# Fitting an antibody Fv to the loops of elongation factor Tu

The surface this antibody covers on Epilithonimonas elongation factor Tu consists mostly of two loops, with a few strand residues alongside. One loop mixes serines and a threonine with hydrophobic side chains; the other sets acidic residues around a leucine and a phenylalanine. All structures and binding outcomes here are predicted, and none has been measured.

Target: MERKPDFKAQITYFSSYKSGLTSPFSSGFRCVLRFPFINKDFFCIQNYIDTELVFPGENVTTNISVLDNIKDLYKGLDFELFLNTVKIGEGVITEVYLSSSST

Starting Fv: VH: EVQLVESGGGLVKPGGSLRLSCAASGFTFSSYYMHWVRQTPEKRLEWVATIGNDGSSKYFPDSVKGRFTISRDNAKNSLYLQMNSLRAEDTAVYYCARGKRRGGKFISSVFEVWGQGTTVTVSS VL: DIVMTQTPLSLSVTPGQPASISCKSSQRLVDFNGRTHLNWYLQKPGQSPQLLIYYVSDRASGVPDRFSGSGSGTDFTLKISRVEAEDVGVYYCMQGLQYPFTFGGGTKVEIK

Here is the predicted structure of the unmutated complex.
């Protein structure tokens, strides 16, 4: 049914002033995930834990599923989020789901 | 039973201030976005303010930004609207409204439950 | 700001007959996920507004299935398949796509 998440994160989305975006993000939202020191961008899907909608400038706790093989994730790893070429927010991994998330 | 009861409305001169309260009962107040919506004498509905469930997110239209403040006390199940520098065009019935939840998640853009309203009249 | 325009301004309906209310927005109401943020409220005489429909077509709890919403892009419709006496009042559409949230001017429904 739903893709199993790879990790949980806290995300801060930039305000509309910074990103130029005015519409809310909702669960199932697809965007580009970028980690420091990894020379590859990843597509990801977010599933917000407490809310269906997150407006620009808000914080959210979310499960994230990466649409590719990914390794070496750890609690405290920072990352950036992009919609196309626009950086829309930043996050930090708060929990990594291991082999149990593949079953 | 879910209830929202507004109070604090009245007659005030232009430039004056009022503080509206909304007492909530029958639900877990701290799990909901809350809103103020007003209805003008011409029966137009205008969104006035939104506050997130923990009080950290606050939104206002330009018409009231800088003059109105929204706050909540989750321990007292209460929502507040502080209105300063009131103008004749602020005359309206003010409703508090509770955002919707679905599937254990809140939907902050949908006003599911509305109070009875409190009347604010701004005239000289 | 997104302008919401309702037509007609008022509507007189014979009981048991259908009614249709139009709402047009000044821009598309679809978000990044393809969700469309159009809500409908009813204010019965002497009462507060009440939620009827959200996300274009999802009925709120307790709303009879004679109420249906449809539309896409900038054009939206609320239909009442068989108007009853308790359906009288003013119907408002609202967009929830972006702040500031904005309402249509209302459509008054009366019984002939």
């Amino acid at each position: 049914m739903e893709r199993k998440p790879d990790f949980k994160a806290q995300i801060t989305y930039f305000s509309s002033y910074k990103s130029g975006l005015t519409s809310p993000f909702s669960s199932g939202f697809r965007c580009v995930l970028r980690f420091p020191f990894i020379n590859k961008d990843f597509f990801c899907i977010q599933n917000y834990i407490d809310t269906e909608l997150v407006f620009p400038g808000e914080n959210v706790t979310t499960n994230i599923s990466v649409l590719d093989n990914i390794k070496d994730l750890y609690k405290g790893l920072d990352f950036e989020l992009f919609l196309n070429t626009v950086k829309i927010g930043e996050g930090v991994i708060t929990e990594v789901y291991l082999s149990s998330s593949s079953t | 039973e879910v209830q929202l009861v507004e109070s604090g409305g009245g007659l005030v001169k232009p430039g004056g201030s009022l503080r509206l309260s909304c007492a909530a009962s029958g639900f877990t107040f701290s799990s909901y976005y809350m809103h103020w919506v007003r209805q003008t004498p011409e029966k137009r509905l205008e969104w006035v303010a939104t506050i997130g469930n923990d009080g950290s997110s606050k939104y206002f239209p330009d018409s009231v930004k800088g003059r109105f403040t929204i706050s909540r006390d989750n321990a007292k199940n209460s929502l507040y609207l502080q209105m300063n520098s009131l103008r004749a065009e602020d005359t309206a019935v003010y409703y508090c409204a509770r955002g919707k939840r679905r599937g254990g998640k809140f939907i902050s853009s949908v006003f599911e439950v509305w109070g009875q309203g409190t009347t604010v009249t701004v005239s000289s | 700001d997104i302008v919401m325009t309702q037509t007609p301004l008022s509507l007189s309906v014979t009981p048991g007959q259908p009614a249709s209310i139009s709402c047009k927005s000044s821009q598309r109401l679809v978000d990044f996920n393809g969700r469309t943020h159009l809500n409908w409220y009813l204010q019965k005489p002497g009462q507060s507004p009440q939620l009827l429909i959200y996300y274009v077509s999802d009925r709120a709890s307790g709303v009879p299935d004679r109420f249906s919403g449809s539309g896409s892009g900038t054009d939206f419709t609320l239909k009442i398949s068989r108007v009853e006496a308790e359906d009288v009042g003013v119907y408002y559409c609202m967009q929830g796509l972006q702040y500031p949230f904005t309402f249509g001017g209302g459509t008054k429904v009366e019984i002939k």

Antibody residues are marked HC or LC for heavy or light chain and numbered sequentially along each; unmarked residues are the target's. Each design is made from, and compared with, the best so far, called the parent.

## Design 1

HC Y59R + LC H37W + LC Y99M replaces a hydrogen bond partner of E58 and rings lying against L53 and F55, respectively. Predicted affinity decreases, and the parent stays. The arginine forms a salt bridge with E58 and the methionine still meets F55, but HC R102 loses its salt bridge to E52. The tryptophan now reaches E52 and may crowd it.

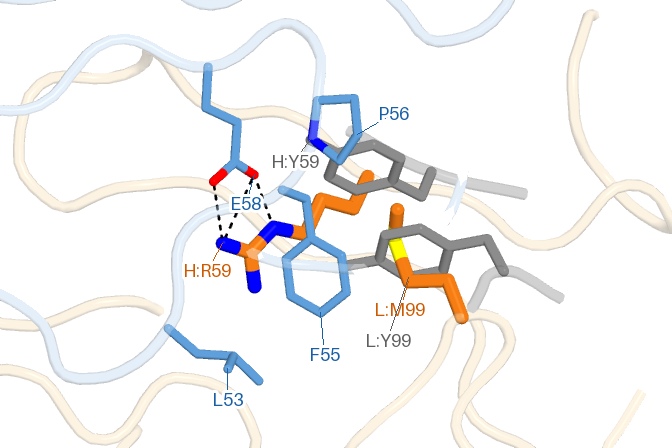
HC Y59R and LC Y99M near L53, F55, P56 and E58, with old side chains gray, new ones orange and target residues blue. Dashes in these pictures mark polar contacts in a single prediction; a bond that most other predictions lack is treated as absent in the text.

## Design 2

In HC I107K + HC S108Y + LC F32N, the original isoleucine rests on E52, the serine grazes L53 and F55, and the phenylalanine sits among L21, S23, F25, F29 and L83. The result is expected to be a far weaker binder and is dropped. No reliable pose emerges, so poorer coverage of that hydrophobic patch is only a possible cause.

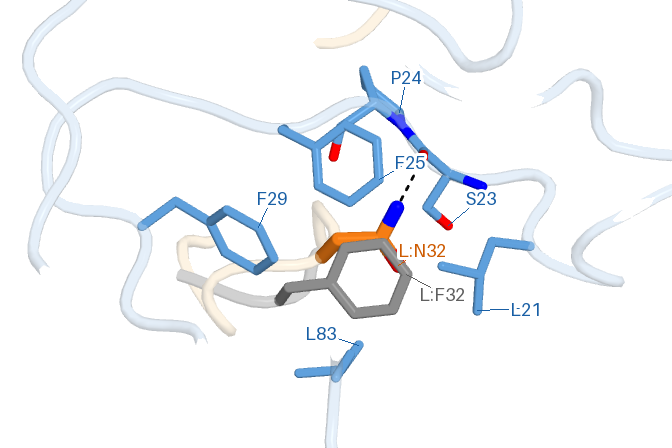
LC F32N beside target L21, F25, F29 and L83.

## Design 3

HC Y33N + HC K105Y changes a tyrosine that brushes E58 and a lysine that runs along D50 to E52, hydrogen bonding to N47 and the Y48 backbone. Predicted affinity decreases sharply; neither edit is kept. The antibody cannot be placed confidently. Losing the lysine's bonds is a plausible reason, though either edit could contribute.

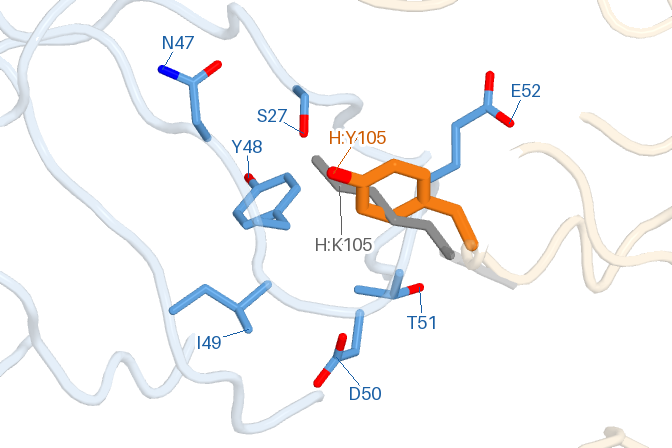
HC K105Y with target S27 and N47 through E52.

## Design 4

HC R102S + LC F32I + LC Y99F alters the salt bridge to E52, the ring on the hydrophobic patch and a contact with F55. This is expected to be a weaker binder, so the parent stands. The F55 contact survives, but the isoleucine misses L21 and S23, and E52 loses both the salt bridge and a hydrogen bond from LC Y55. These losses probably outweigh a new bond from HC K105 to S27.

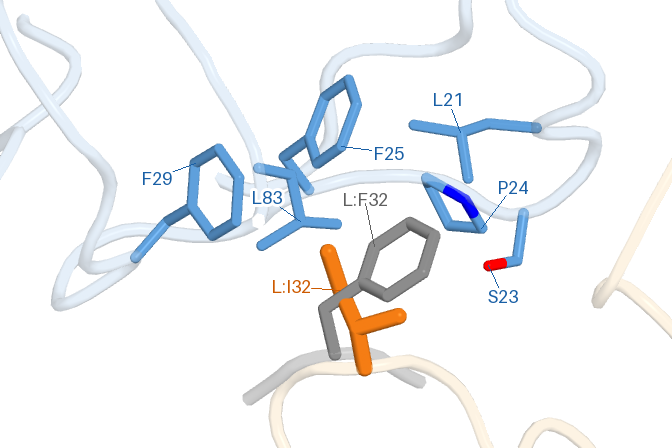
LC F32I among target L21, S23, F25, F29 and L83.

## Design 5

LC H37M + LC F101L exchanges the rings touching L53 and F55 for flexible hydrophobic chains. A large decrease in predicted affinity rules the pair out. The rings may provide a shape these chains cannot, but there is no dependable pose to check.

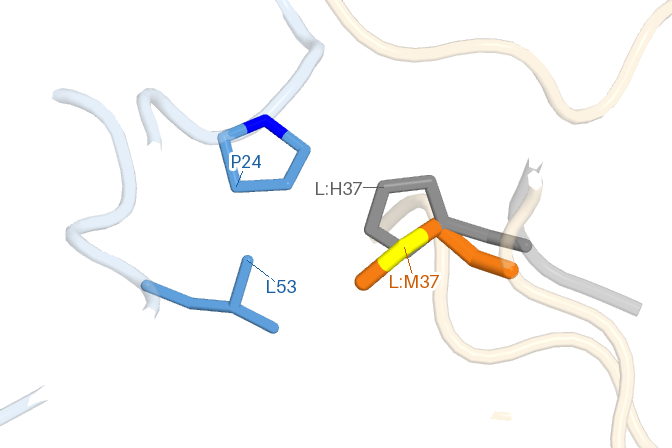
LC H37M near target P24 and L53.

## Design 6

The single edit HC F106R falls where CDR-H3 lies against D50 and T51, its backbone hydrogen bonding to D50, T51 and E52. Predicted affinity increases, and this becomes the parent. Arginine preserves those contacts, while HC S109 gains one with F55. Backbone bonds need no particular side chain, and a positive charge probably suits this acidic stretch better than an aromatic ring.

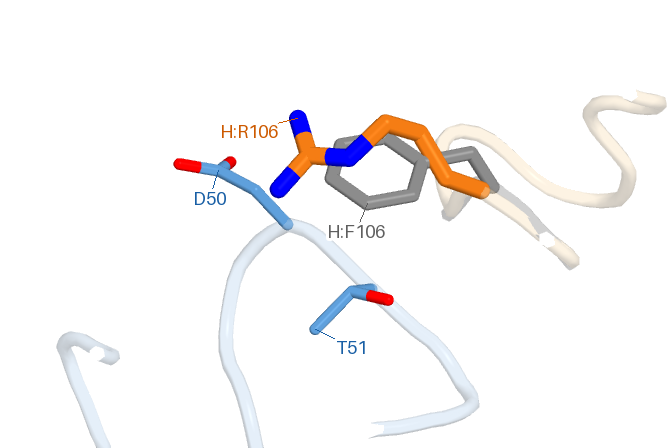
HC F106R alongside target D50 and T51.

## Design 7

HC S109N + LC F32H changes the serine now touching F55 and the phenylalanine on the hydrophobic patch. The design is expected to be a stronger binder, and both edits carry forward. Asparagine keeps the F55 contact; histidine still meets L21, F25 and F29 and adds a hydrogen bond to S23. A polar ring may suit a greasy patch with a polar rim, although neither edit is tested alone.

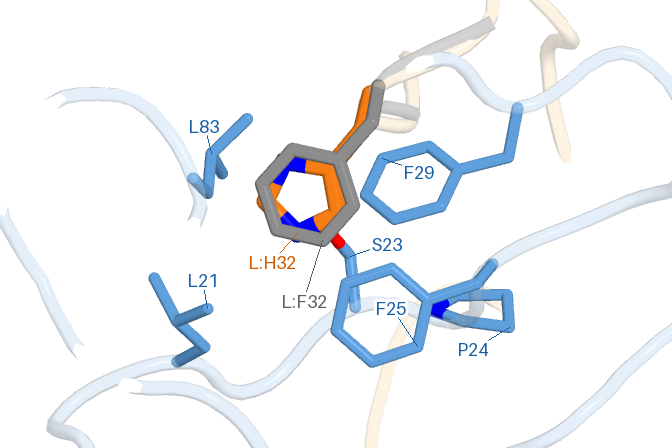
LC F32H with target L21, S23, F25 and F29.

## Design 8

LC H32W + LC H37V replaces that new histidine and another lying against P24 and L53. Predicted affinity decreases, so both histidines stay. Tryptophan covers much of the patch without the S23 bond, and valine makes no steady contact. Hydrogen bonds to S26, N47 and E52 also disappear, suggesting a disturbed fit that a new salt bridge from LC R35 to E52 cannot offset.

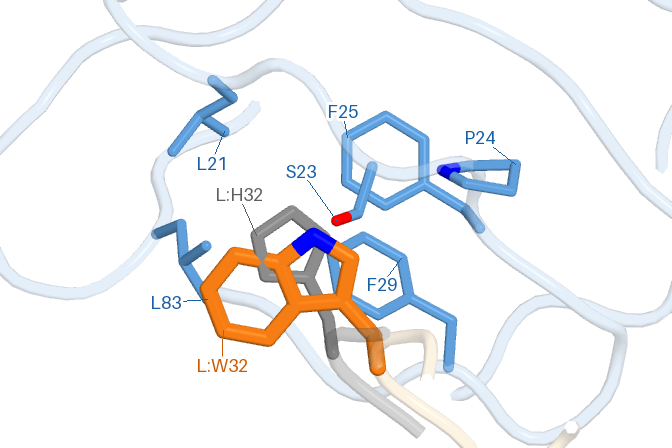
LC H32W beside target L21, S23, F25 and L83.

## Design 9

HC S57N + HC G104I + LC N33S alters two marginal contacts, one with E58 and one with I49 and D50, plus an asparagine that bonds to S26 and S27 and touches F29. Predicted affinity increases, giving a new parent. HC N57 settles against E58, HC I104 stays marginal, and LC S33 retains the bond to the S26 backbone. LC D31 now bonds to S26, and LC H32 trades its S23 bond for a backbone pairing with P24. Perhaps the smaller serine lets CDR-L1 seat better, but the credit belongs to the set.

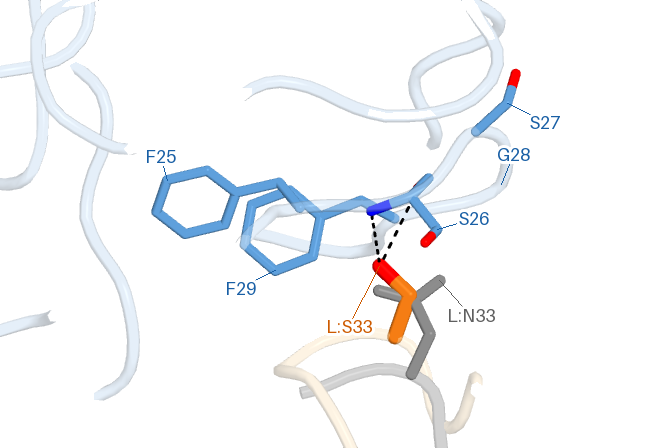
LC N33S along target F25 through F29.

## Design 10

HC Y59K + HC N109L replaces the tyrosine bonded to E58 and the asparagine against F55. This is expected to be a much weaker binder and is discarded. Leucine reaches both L53 and F55, but lysine scarcely meets E58, and neighboring CDR-H3 contacts with T51 and L53 lapse. A complementary charge apparently needs the proper geometry too.

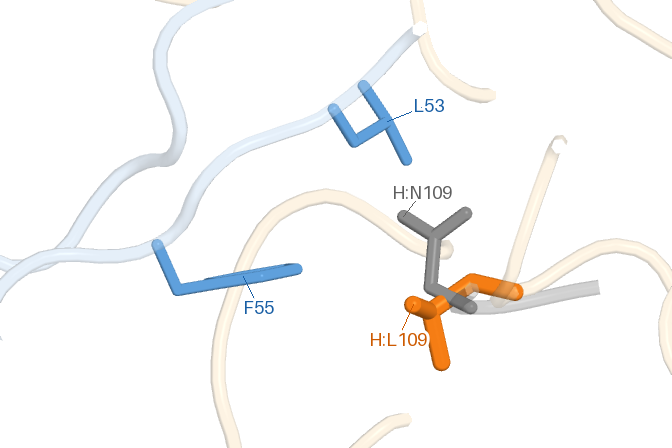
HC N109L next to target L53 and F55.

## Design 11

HC R102K + LC D31Q + LC Q98T changes three polar links: the salt bridge to E52 and hydrogen bonds to S26 and T22. Predicted affinity decreases steeply, leaving the parent in place. All three links vanish, as does the HC Y59 bond to E58, although the glutamine finds the P24 backbone. Side-chain reach seems to matter even when the chemistry is similar.

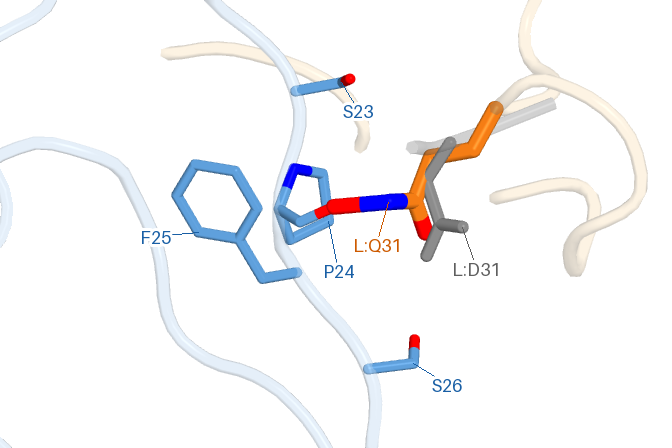
LC D31Q near target S23 through S26.

## Design 12

HC S108I + LC R35I puts isoleucines in place of a serine skimming L53 and F55 and an arginine skimming S26 and E52. The outcome is a large decrease in predicted affinity, and neither is retained. HC I108 makes fuller contact with L53 and F55, yet LC H32 loses its P24 backbone bond and LC S33 leaves F29. The added bulk may shift the interface.

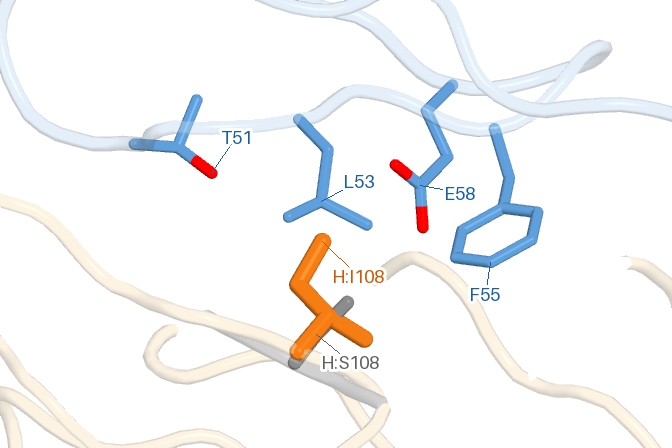
HC S108I with target T51, L53, F55 and E58.

## Design 13

HC N57I alone replaces the asparagine resting on E58. Predicted affinity is essentially unchanged, and the parent is kept. Isoleucine only grazes E58, and HC N109 slips off F55, suggesting that neither contact contributes much.

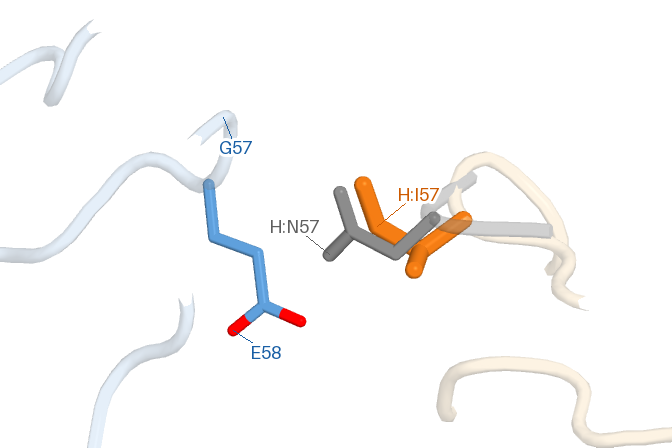
HC N57I beside target G57 and E58.

## Design 14

HC I104G + HC R106Y + LC H32F changes a marginal contact with I49 and D50, an arginine that now forms a salt bridge with D50, and the histidine covering the hydrophobic patch and pairing with P24. A far weaker binder is expected, so the edits are dropped. Tyrosine keeps the backbone bonds but not the salt bridge, and CDR-L1 loses its bonds to the P24 and S26 backbone. Both losses probably count.

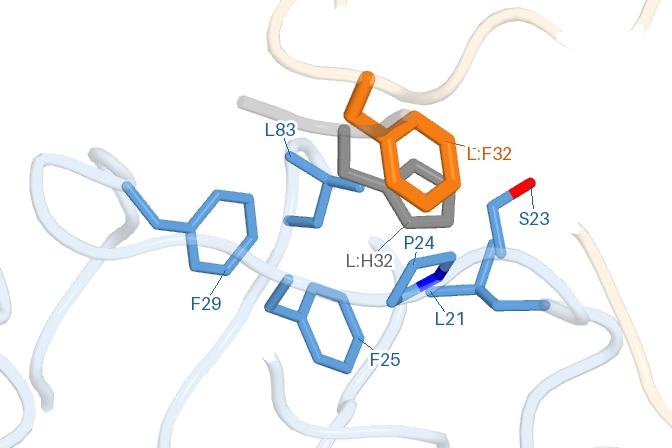
LC H32F among target L21, P24, F25, F29 and L83.

## Design 15

LC D31L + LC H37L replaces two residues touching P24, the aspartate also bonding to S26. Predicted affinity decreases, and the parent holds. Both leucines meet P24 and LC L37 adds L53, but the S26 bond goes, along with heavy-chain bonds to N47 and the E58 side chain. New contacts elsewhere apparently do not compensate.

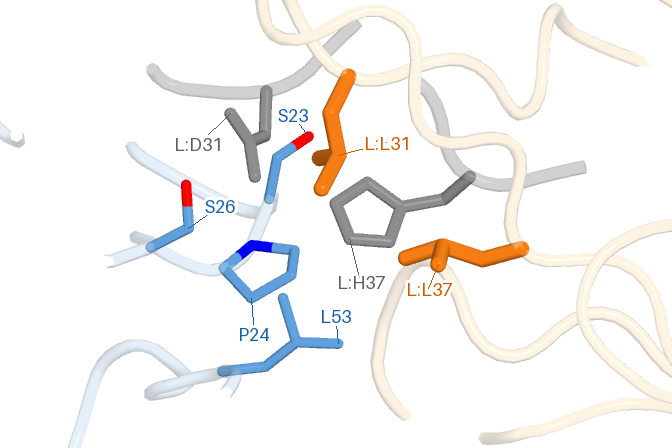
LC D31L and LC H37L near target S23, P24, S26 and L53.

## What the target wants

The best is design 9, which carries HC S57N + HC G104I + HC F106R + HC S109N + LC F32H + LC N33S. Its interface is confidently modelled, and it is expected to be a far stronger binder than the starting Fv.

Its sequence: VH: EVQLVESGGGLVKPGGSLRLSCAASGFTFSSYYMHWVRQTPEKRLEWVATIGNDGSNKYFPDSVKGRFTISRDNAKNSLYLQMNSLRAEDTAVYYCARGKRRGIKRISNVFEVWGQGTTVTVSS VL: DIVMTQTPLSLSVTPGQPASISCKSSQRLVDHSGRTHLNWYLQKPGQSPQLLIYYVSDRASGVPDRFSGSGSGTDFTLKISRVEAEDVGVYYCMQGLQYPFTFGGGTKVEIK

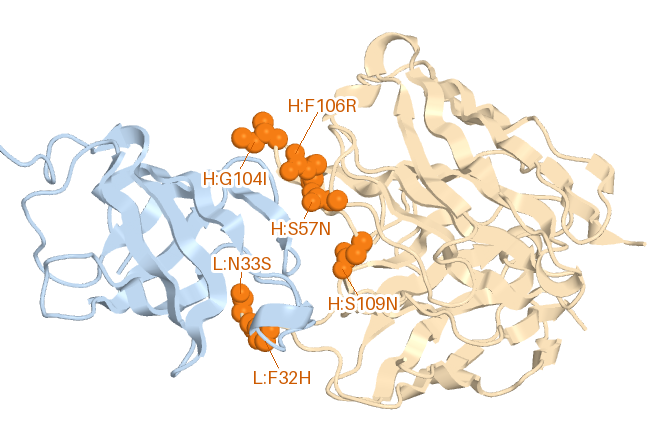
The final complex, with the target pale blue, the antibody pale orange and side chains that differ from the start as orange spheres.

Along the acidic loop, the predictions favor a positively charged CDR-H3: HC R102 paired with E52, HC K105 reaching N47 and Y48, and HC R106 combining backbone bonds with a salt bridge to D50. HC F106R is the only gain traced to a single edit. Tyrosines at HC 33 and HC 59 bond to E58, LC Y55 bonds to E52, and the rings of LC Y99 and LC F101 cover F55.

On the other loop, they favor modestly sized polar side chains: LC H32 over L21, F25, F29 and L83, LC H37 against P24, LC D31 and LC S33 at S26, and LC Q98 at T22.

They disfavor trading these polar links for hydrophobic bulk, though HC 57 tolerates isoleucine. Every design replacing HC Y59, HC R102 or LC H37 has lower predicted affinity, but always alongside other edits, so keeping those residues is a sensible precaution rather than a proven requirement.